# Mutating a nanobody against the toxin RelE

The target is RelE, the toxin of a Pseudomonas addiction module, or toxin–antitoxin pair. The binding site is a largely helical surface bordered by a short stretch of strand.

Target sequence: MSDIYIRYTDLAQSSLEDQVEHLSLYQDFTQAMLRVSNLIDTIQDKLLSAPLGYPISPQLSDLGVLHYRELNTDGYRVFYEIVEADNAIVVKLVLGSKQSVESALIRYCLLQPI

Starting nanobody: QVQLVESGGGLVQPGGSLRLSCAASGFPFDDNAILGMGWFRQAPGQGLEAVAAISSLLNLKYYADSVKGRFTISRDNSKNTLYLQMNSLRAEDTAVYYCAAGRRFNPGDPGVFDYWGQGTLVTVSS

The predicted pose of the binder on its target:
């Protein structure tokens, strides 16, 4: 039995870096980094324990993106999919609960390095 | 088979410098599944203390308050090697230093790291 694993796309990484930068405006940088590190631990724990446990994202479905699931945890929305060929959970984007998905997709997709 | 092998430990006088190396095999450092690497230390009679770490996912470095400004963590992906440059060493830096890596990154919880080296002893003494 192959072990399922989690990987993060470049977009997901950029969105997480942005969360650290955003939090560091309001708290010590080390604390902001540790807070996002704890979020990543929670993402890992929840997704590895229940890869199919979270619903298909209605917001992304409305934008025509039909395969992504949405985990809501700790005030963040985590968009991911399961790539069965790779036995992998792929985290695509992490946003704060107040961020617009459409605006974030425009921002990150248009600014994402190739 | 993943292996981490530390080197560079030894005896040094206070105020001196050492550079620790951690050679990794069985995975490349730029693998997106590896979220972090770091150095931990254990002094006699003490628990494990995070010294410095690199978060691959966040592209950030962590340093314990006790070593900030004196220690520098770095990695060379072409050599699959993690480094810890230790300057201005003090007696309280005496410990066995361990390299760790994993699919998770949390300096506050060493139990999340999947792979550990055997350790290298650093002694800072007059």
């Amino acid at each position: 039995m192959s072990d399922i694993y989690i990987r993060y796309t470049d977009l997901a990484q950029s969105s997480l870096e942005d969360q650290v930068e955003h939090l560091s405006l309001y708290q010590d940088f080390t604390q902001a980094m540790l807070r996002v590190s704890n979020l990543i631990d929670t993402i890992q724990d929840k997704l590895l324990s229940a890869p199919l446990g979270y619903p298909i994202s209605p917001q992304l479905s409305d934008l025509g993106v039909l395969h992504y699931r949405e985990l809501n945890t700790d005030g963040y929305r985590v968009f991911y999919e399961i790539v069965e060929a790779d036995n992998a959970i792929v985290v695509k984007l992490v946003l704060g609960s107040k961020q617009s998905v459409e605006s974030a997709l425009i921002r990150y997709c248009l600014l994402q390095p190739i | 088979q993943v292996q981490l092998v530390e080197s560079g430990g030894g005896l040094v006088q206070p105020g001196g410098s050492l550079r620790l190396s951690c050679a990794a095999s069985g995975f490349p450092f730029d693998d997106n599944a590896i979220l972090g690497m770091g150095w931990f230390r254990q002094a006699p009679g003490q628990g494990l203390e995070a010294v410095a770490a690199i978060s691959s996912l966040l592209n950030l470095k962590y340093y314990a308050d006790s070593v900030k400004g004196r220690f520098t963590i770095s990695r060379d992906n072409s050599k699959n090697t993690l480094y810890l440059q230790m300057n201005s060493l003090r007696a309280e830096d005496t410990a066995v230093y361990y390299c760790a890596a994993g699919r998770r990154f949390n300096p506050g919880d060493p139990g999340v790291f999947d792979y550990w080296g055997q350790g290298t002893l650093v002694t800072v003494s007059s």

All structures here are computed, and the binding verdicts come from those models rather than from measurement. Numbering runs sequentially along each chain, without an antibody scheme.

The target's helices present nonpolar L16, V20, F29, M33, L34, V36 and I40 alongside polar Q13, S37 and N38 and acidic D41, while its strand supplies I6 to Y8. The nanobody initially meets this surface mainly through its second and third binding loops, CDR2 and CDR3. Every mutation is in the binder, and each variant is built on and compared with the best design so far, called the working design.

## L57Y, R104Q and N106D

For L57Y, R104Q and N106D together, the predicted call is far worse. In the working design, binder L57 rests against target Y8, Q13, L16 and I40, R104 forms a salt bridge with target D45, and N106 hydrogen-bonds to target N38 and D41. The variant cannot be placed reliably on the target. Extra bulk or a more negative CDR3 could be responsible, but the effects cannot be separated.

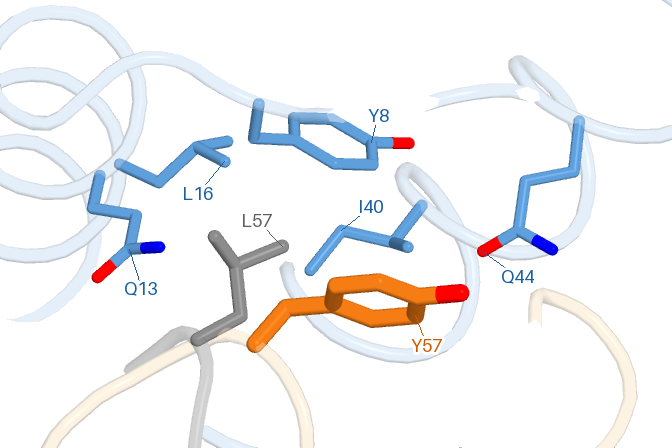
Binder L57Y, with the old side chain in gray, the new one in orange, and target Y8, Q13, L16, I40 and Q44 in blue. Here and below, any dashes link polar atoms that lie close in one sampled model; the text counts only contacts that most of the models share.

## N106R

Set against the working design, the N106R variant is judged about equivalent in predicted binding. Arginine gives up the hydrogen bonds to target N38 and D41 and only grazes D41. The nanobody shifts: its N32 gains contacts with target Y8 and Q13, while its L58 and L60 leave target V20. These changes may offset one another, and the mutation is not kept.

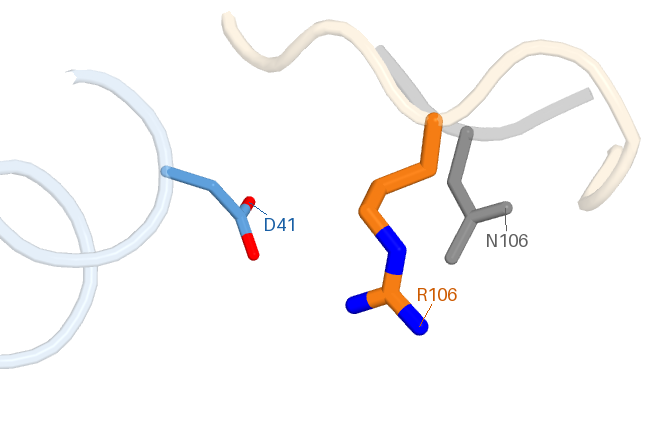
Binder N106R near target D41, with the old binder laid onto the new pose.

## L58W

Predicted binding after L58W is far weaker. Binder L58 sits among target L16, V20, V36 and I40, all aliphatic side chains. Tryptophan yields no dependable complex, which suggests that its large, rigid rings do not fit there despite being hydrophobic.

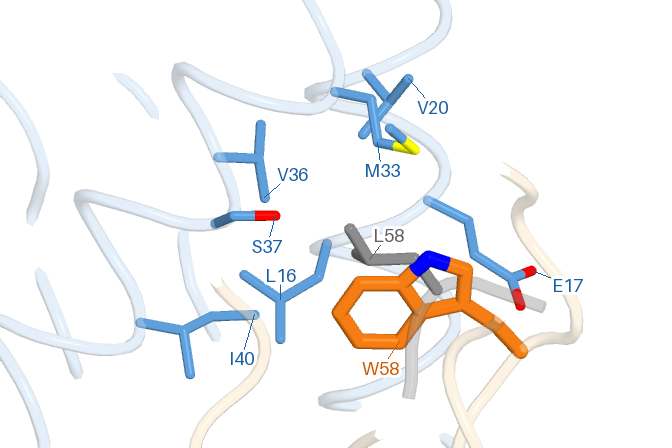
Binder L58W among target residues including L16, V20, V36 and I40.

## L58Q

The modelled consequence of L58Q for complex formation is a large loss. Glutamine is close to leucine in size, yet the binder's placement again becomes uncertain. Burying an amide among target L16, V20, V36 and I40 would probably cost it hydrogen bonds to water without replacing them.

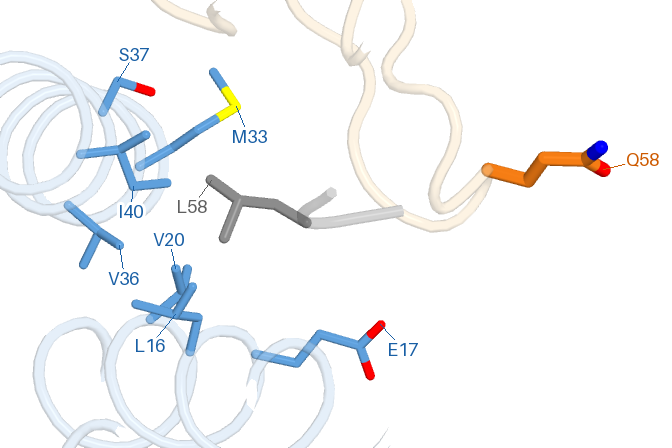
Binder L58Q laid onto the earlier design's pose, with target residues including L16, V20, V36 and I40.

## A33L, L58M and K61W

The computed call on A33L, L58M and K61W is worse. Binder A33 has no stable target contact, K61 only brushes target M33, and the variant has no trustworthy pose. Flexible methionine may fill the nonpolar patch less well than branched leucine, though either other mutation could contribute.

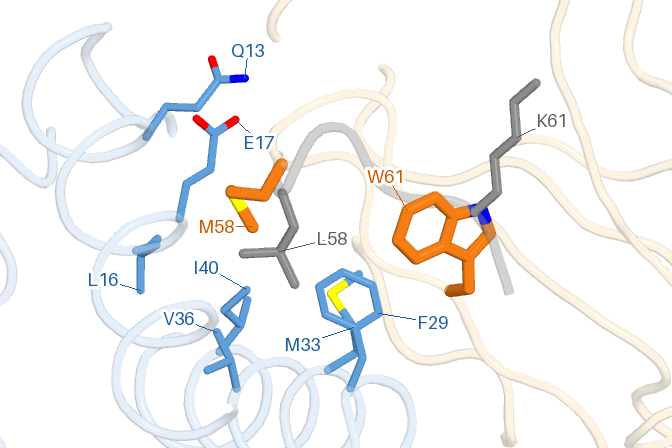
Binder L58M and K61W, with target residues including L16, F29, M33 and I40.

## P28T

Compared with the working design, the P28T variant is predicted to bind better. Neither proline nor threonine at this CDR1 position touches the target consistently, so the contacts do not explain the gain. Removing proline's backbone constraint might let the loop settle differently. P28T is carried forward.

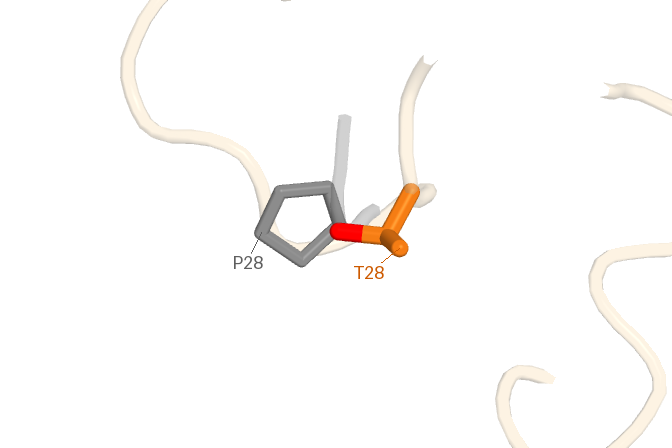
Binder P28T, with no target residue close enough to be drawn.

## A33Y, S55R and G111S

Binding after A33Y, S55R and G111S is expected to be far weaker. The mutations fall one in each CDR, at positions with no steady hold on the target, and no convincing complex emerges. The old contacts offer no explanation, although larger side chains could disturb the loops.

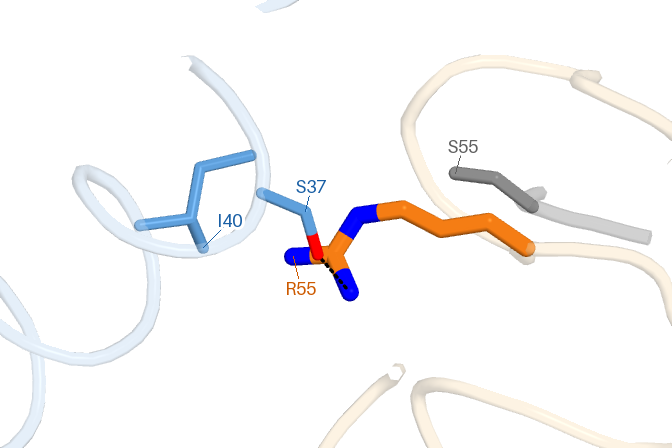
Binder S55R with target S37 and I40.

## L57F, L60I and N106Q

Together, L57F, L60I and N106Q bring a large predicted loss in complex formation. Binder L57 lies against target Y8, Q13, L16 and I40, L60 covers target V20, F29 and M33, and N106 hydrogen-bonds to target N38 and D41. Each replacement preserves the general chemistry, yet the variant cannot be confidently positioned. Shape or reach probably matters at one or more of these positions.

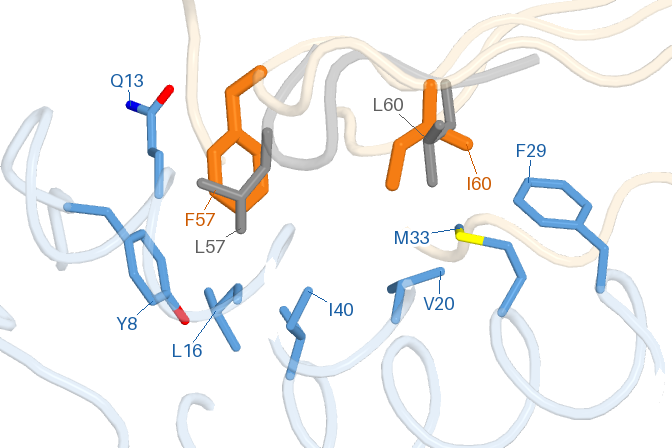
Binder L57F and L60I, with target residues including Y8, L16, V20 and M33.

## P107L

For P107L, the predicted verdict is far worse. Binder P107, in CDR3, leans on target L34, and leucine leaves the binding arrangement unresolved. Since both residues are nonpolar, proline's compact ring or its restraint on the loop may be what counts.

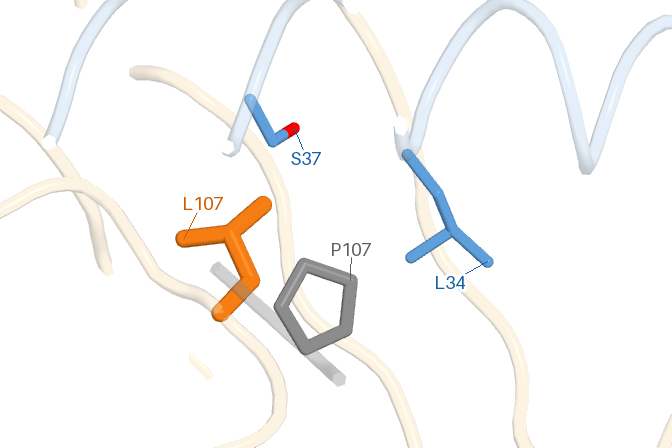
Binder P107L beside target L34 and S37.

## Y62R, R104Y and F105L

Weighed against the working design, the variant with Y62R, R104Y and F105L is judged far worse in modelled binding. It replaces the tyrosine lying on target T30 and M33, the arginine paired with target D45, and a phenylalanine that skims target S37 and D41. With three changes and no reliable pose, none can be singled out.

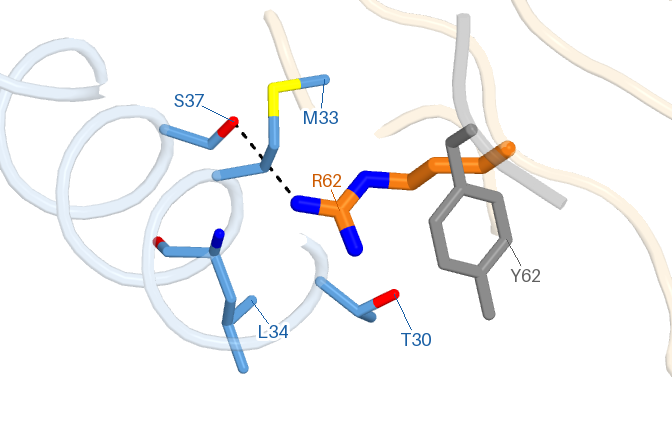
Binder Y62R with target T30, M33, L34 and S37.

## N106D

Computed binding after N106D alone is far weaker. Binder N106 currently touches target S37 and hydrogen-bonds to target N38 and D41, whereas the variant finds no clear placement. Aspartate has nearly the same shape but lacks the amide's hydrogen-bond donor. Where the loop holds this position against target D41, two negative charges would probably repel.

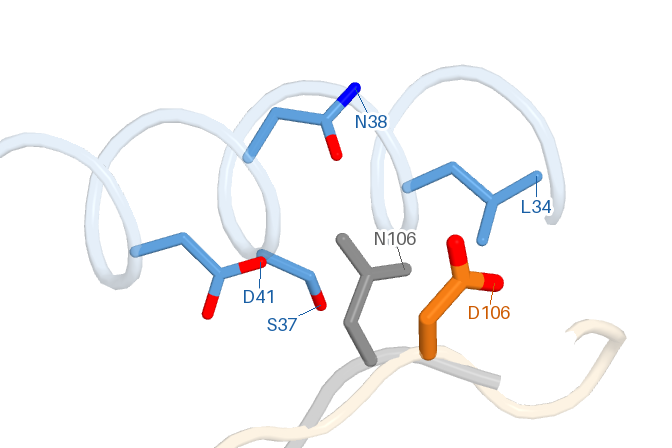
Binder N106D with target L34, S37, N38 and D41.

## R104H

R104H makes essentially no difference to predicted complex formation. The salt bridge to target D45 disappears, but histidine nestles against target S37, I40 and D41 and hydrogen-bonds to the S37 backbone. Elsewhere, binder N32 gains contact with target R7, while binder Y62 loses target T30. New packing appears able to compensate for the charge pair. The working design keeps R104.

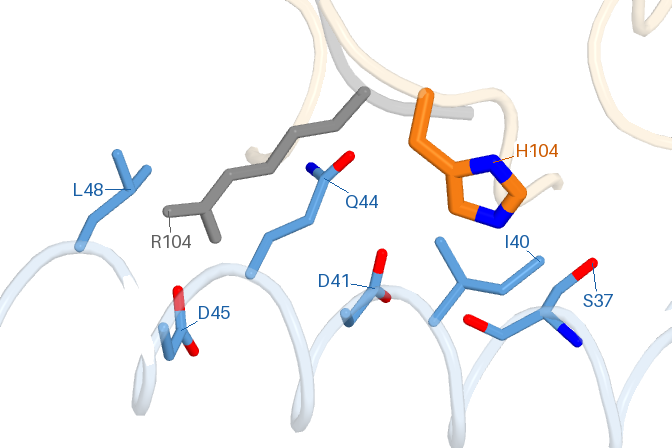
Binder R104H, with target residues including S37, I40, D41 and D45.

## L58G

The modelled call on L58G is worse. Glycine removes the side chain that fills the space between target L16, V20, V36 and I40, and the resulting pose is uncertain. Alongside tryptophan and glutamine, this suggests that binder position 58 needs a medium-sized nonpolar group.

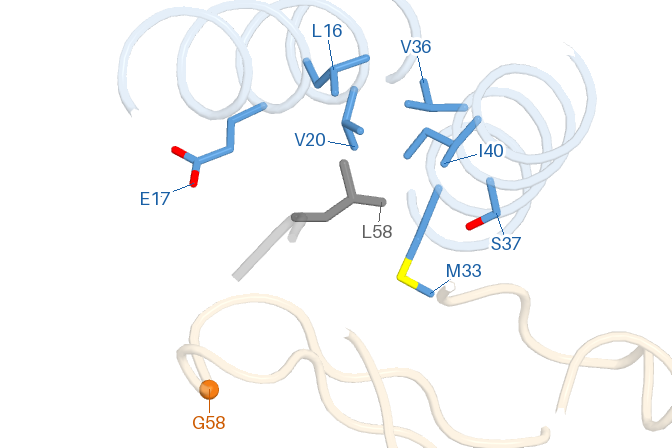
Binder L58G laid onto the earlier design's pose, with target residues including L16, V20, V36 and I40.

## Y62K

Next to the working design, the Y62K variant is predicted to bind worse. This CDR2 tyrosine lies across target T30 and M33, whereas lysine scarcely reaches target L34. The nanobody moves, gaining CDR1 contacts with target Y5 and Y8 but drawing its L58 and L60 away from target V20. A broad ring probably suits the methionine surface better than a flexible, charged chain.

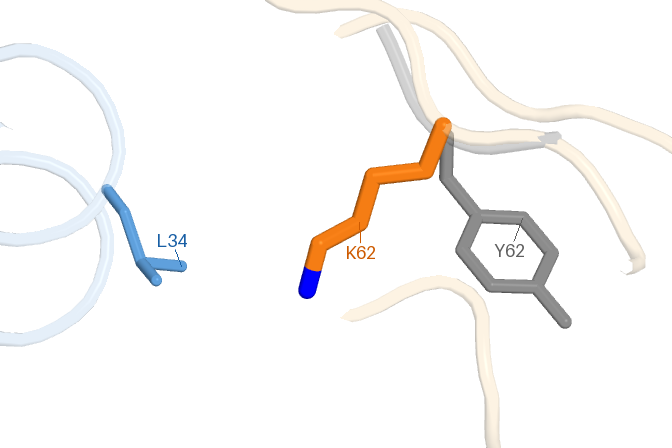
Binder Y62K near target L34, with the old binder laid onto the new pose.

## S56L

Predicted binding after S56L is far stronger. In the working design this CDR2 serine only brushes target Q13, and leucine makes no lasting target contact, so direct packing does not explain the result.

Elsewhere, binder N32 gains packing and a hydrogen bond at target Y8, and binder R104 settles against target D41. Some contacts vanish, including those of binder L57 with target L16 and binder L58 with target V20. Leucine may act indirectly, by changing how the loops sit. S56L joins P28T in the working design.

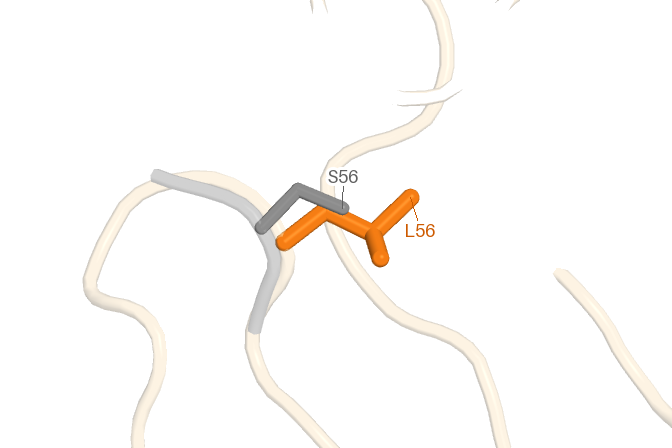
Binder S56L, with no target residue near enough to be shown.

## G102N, R104Y and N106D

The computed consequence of G102N, R104Y and N106D for complex formation is a gain. Binder position 102 has no steady target contact before or after. Y104 keeps the packing against target D41 but gives up arginine's salt bridges to target D41 and D45. Binder N32 trades its hydrogen bond to target Y8 for bonds to target I6 and Q44.

By now, binder N106 no longer bonds to target D41, and both it and its aspartate replacement merely graze target L34. That may be why a mutation that was harmful alone is accommodated here. All three are carried forward, with no way to credit any one.

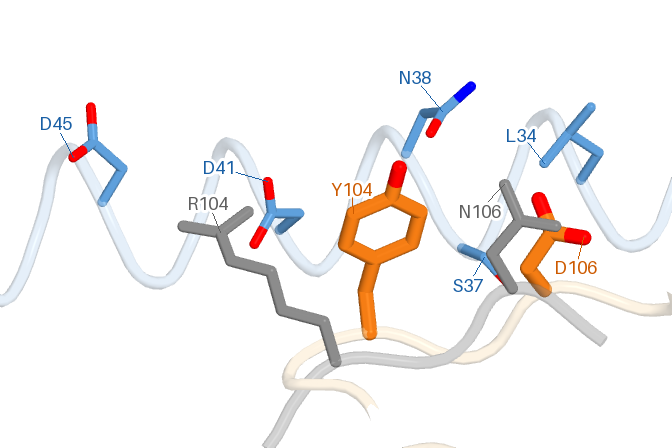
Binder R104Y and N106D with target L34, S37, N38, D41 and D45.

## D31K, R103H and Y104N

For D31K, R103H and Y104N, the predicted call is far worse. Binder R103 now forms a salt bridge with target D41, which histidine reduces to a hydrogen bond. Binder N104 still meets target D41 and adds S37, position 31 stays at the fringe near target I6, and P107 loses contact with target T30. The missing charge pair is a plausible cause, but this variant does not isolate it.

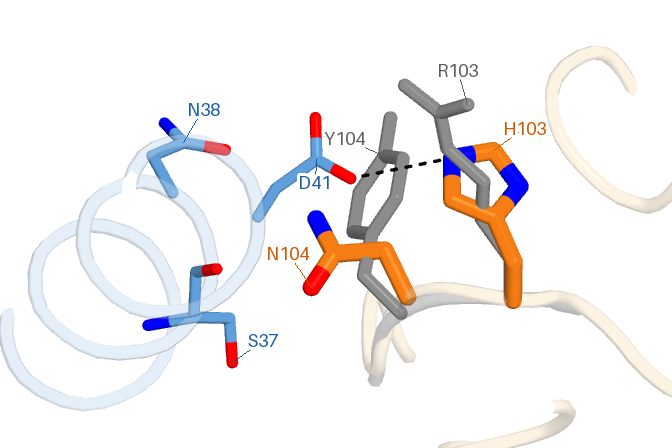
Binder Y104N and R103H with target S37, N38 and D41.

## N32I

Assessed against the working design, the N32I variant is judged far worse in predicted binding. Binder N32, in CDR1, hydrogen-bonds to the backbone of target I6, rests on target Y8 and bonds through its own backbone to target Q44. Isoleucine gives no credible pose. Its side chain cannot form hydrogen bonds, and its branching may crowd the strand.

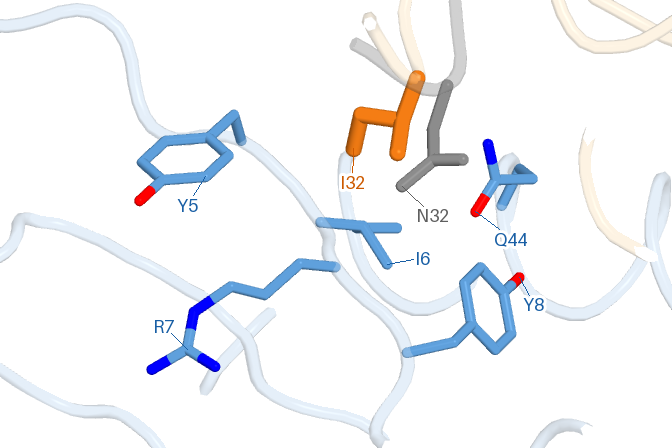
Binder N32I with target Y5, I6, R7, Y8 and Q44.

## The design with P28T, S56L, G102N, R104Y and N106D

The best design overall carries these five mutations and is predicted to bind far better than the start, with a confidently modelled interface.

Final nanobody: QVQLVESGGGLVQPGGSLRLSCAASGFTFDDNAILGMGWFRQAPGQGLEAVAAISLLLNLKYYADSVKGRFTISRDNSKNTLYLQMNSLRAEDTAVYYCAANRYFDPGDPGVFDYWGQGTLVTVSS

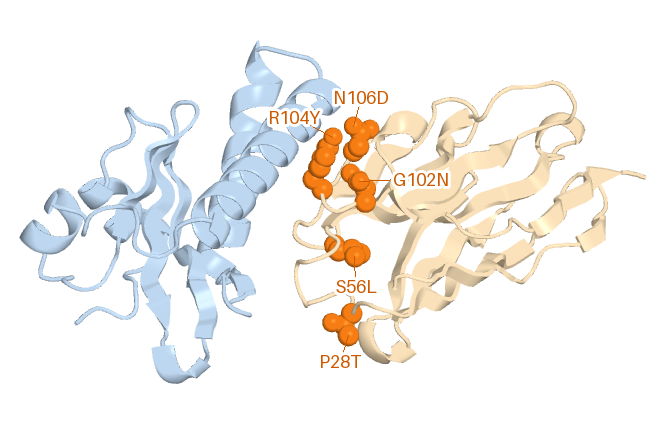
The whole final complex, with the target in pale blue, the binder in pale orange and the side chains that differ from the start as orange spheres.

## What RelE wants from a binder

The predictions favor a hydrophobic core of CDR2 leucines. Binder L57 meets target Y8, Q13 and I40, L58 meets target Q13, L16, E17 and I40, and L60 meets target V20 and M33. The evidence is clearest at position 58, where a much larger, a polar and an absent side chain all fare worse.

Around that core, the models favor an asparagine at binder position 32 to bond with the target's strand, and probably an arginine at 103 to pair with target D41. Binder position 104 can exchange its charge for a ring that lies against that aspartate, while F105 rests on target M33. Proline is preferred to leucine at binder position 107, and tyrosine to lysine at 62. Binder T28 and L56 improve predicted binding without steady target contacts, so positions beside the interface deserve attention too.

The predictions argue against disturbing the fit of binder L58, replacing the amide of N32 with a branched hydrophobic group, or introducing an acid where the loop would hold it against target D41. That last preference depends on the pose, so a residue's neighbors are worth rechecking whenever the working design changes.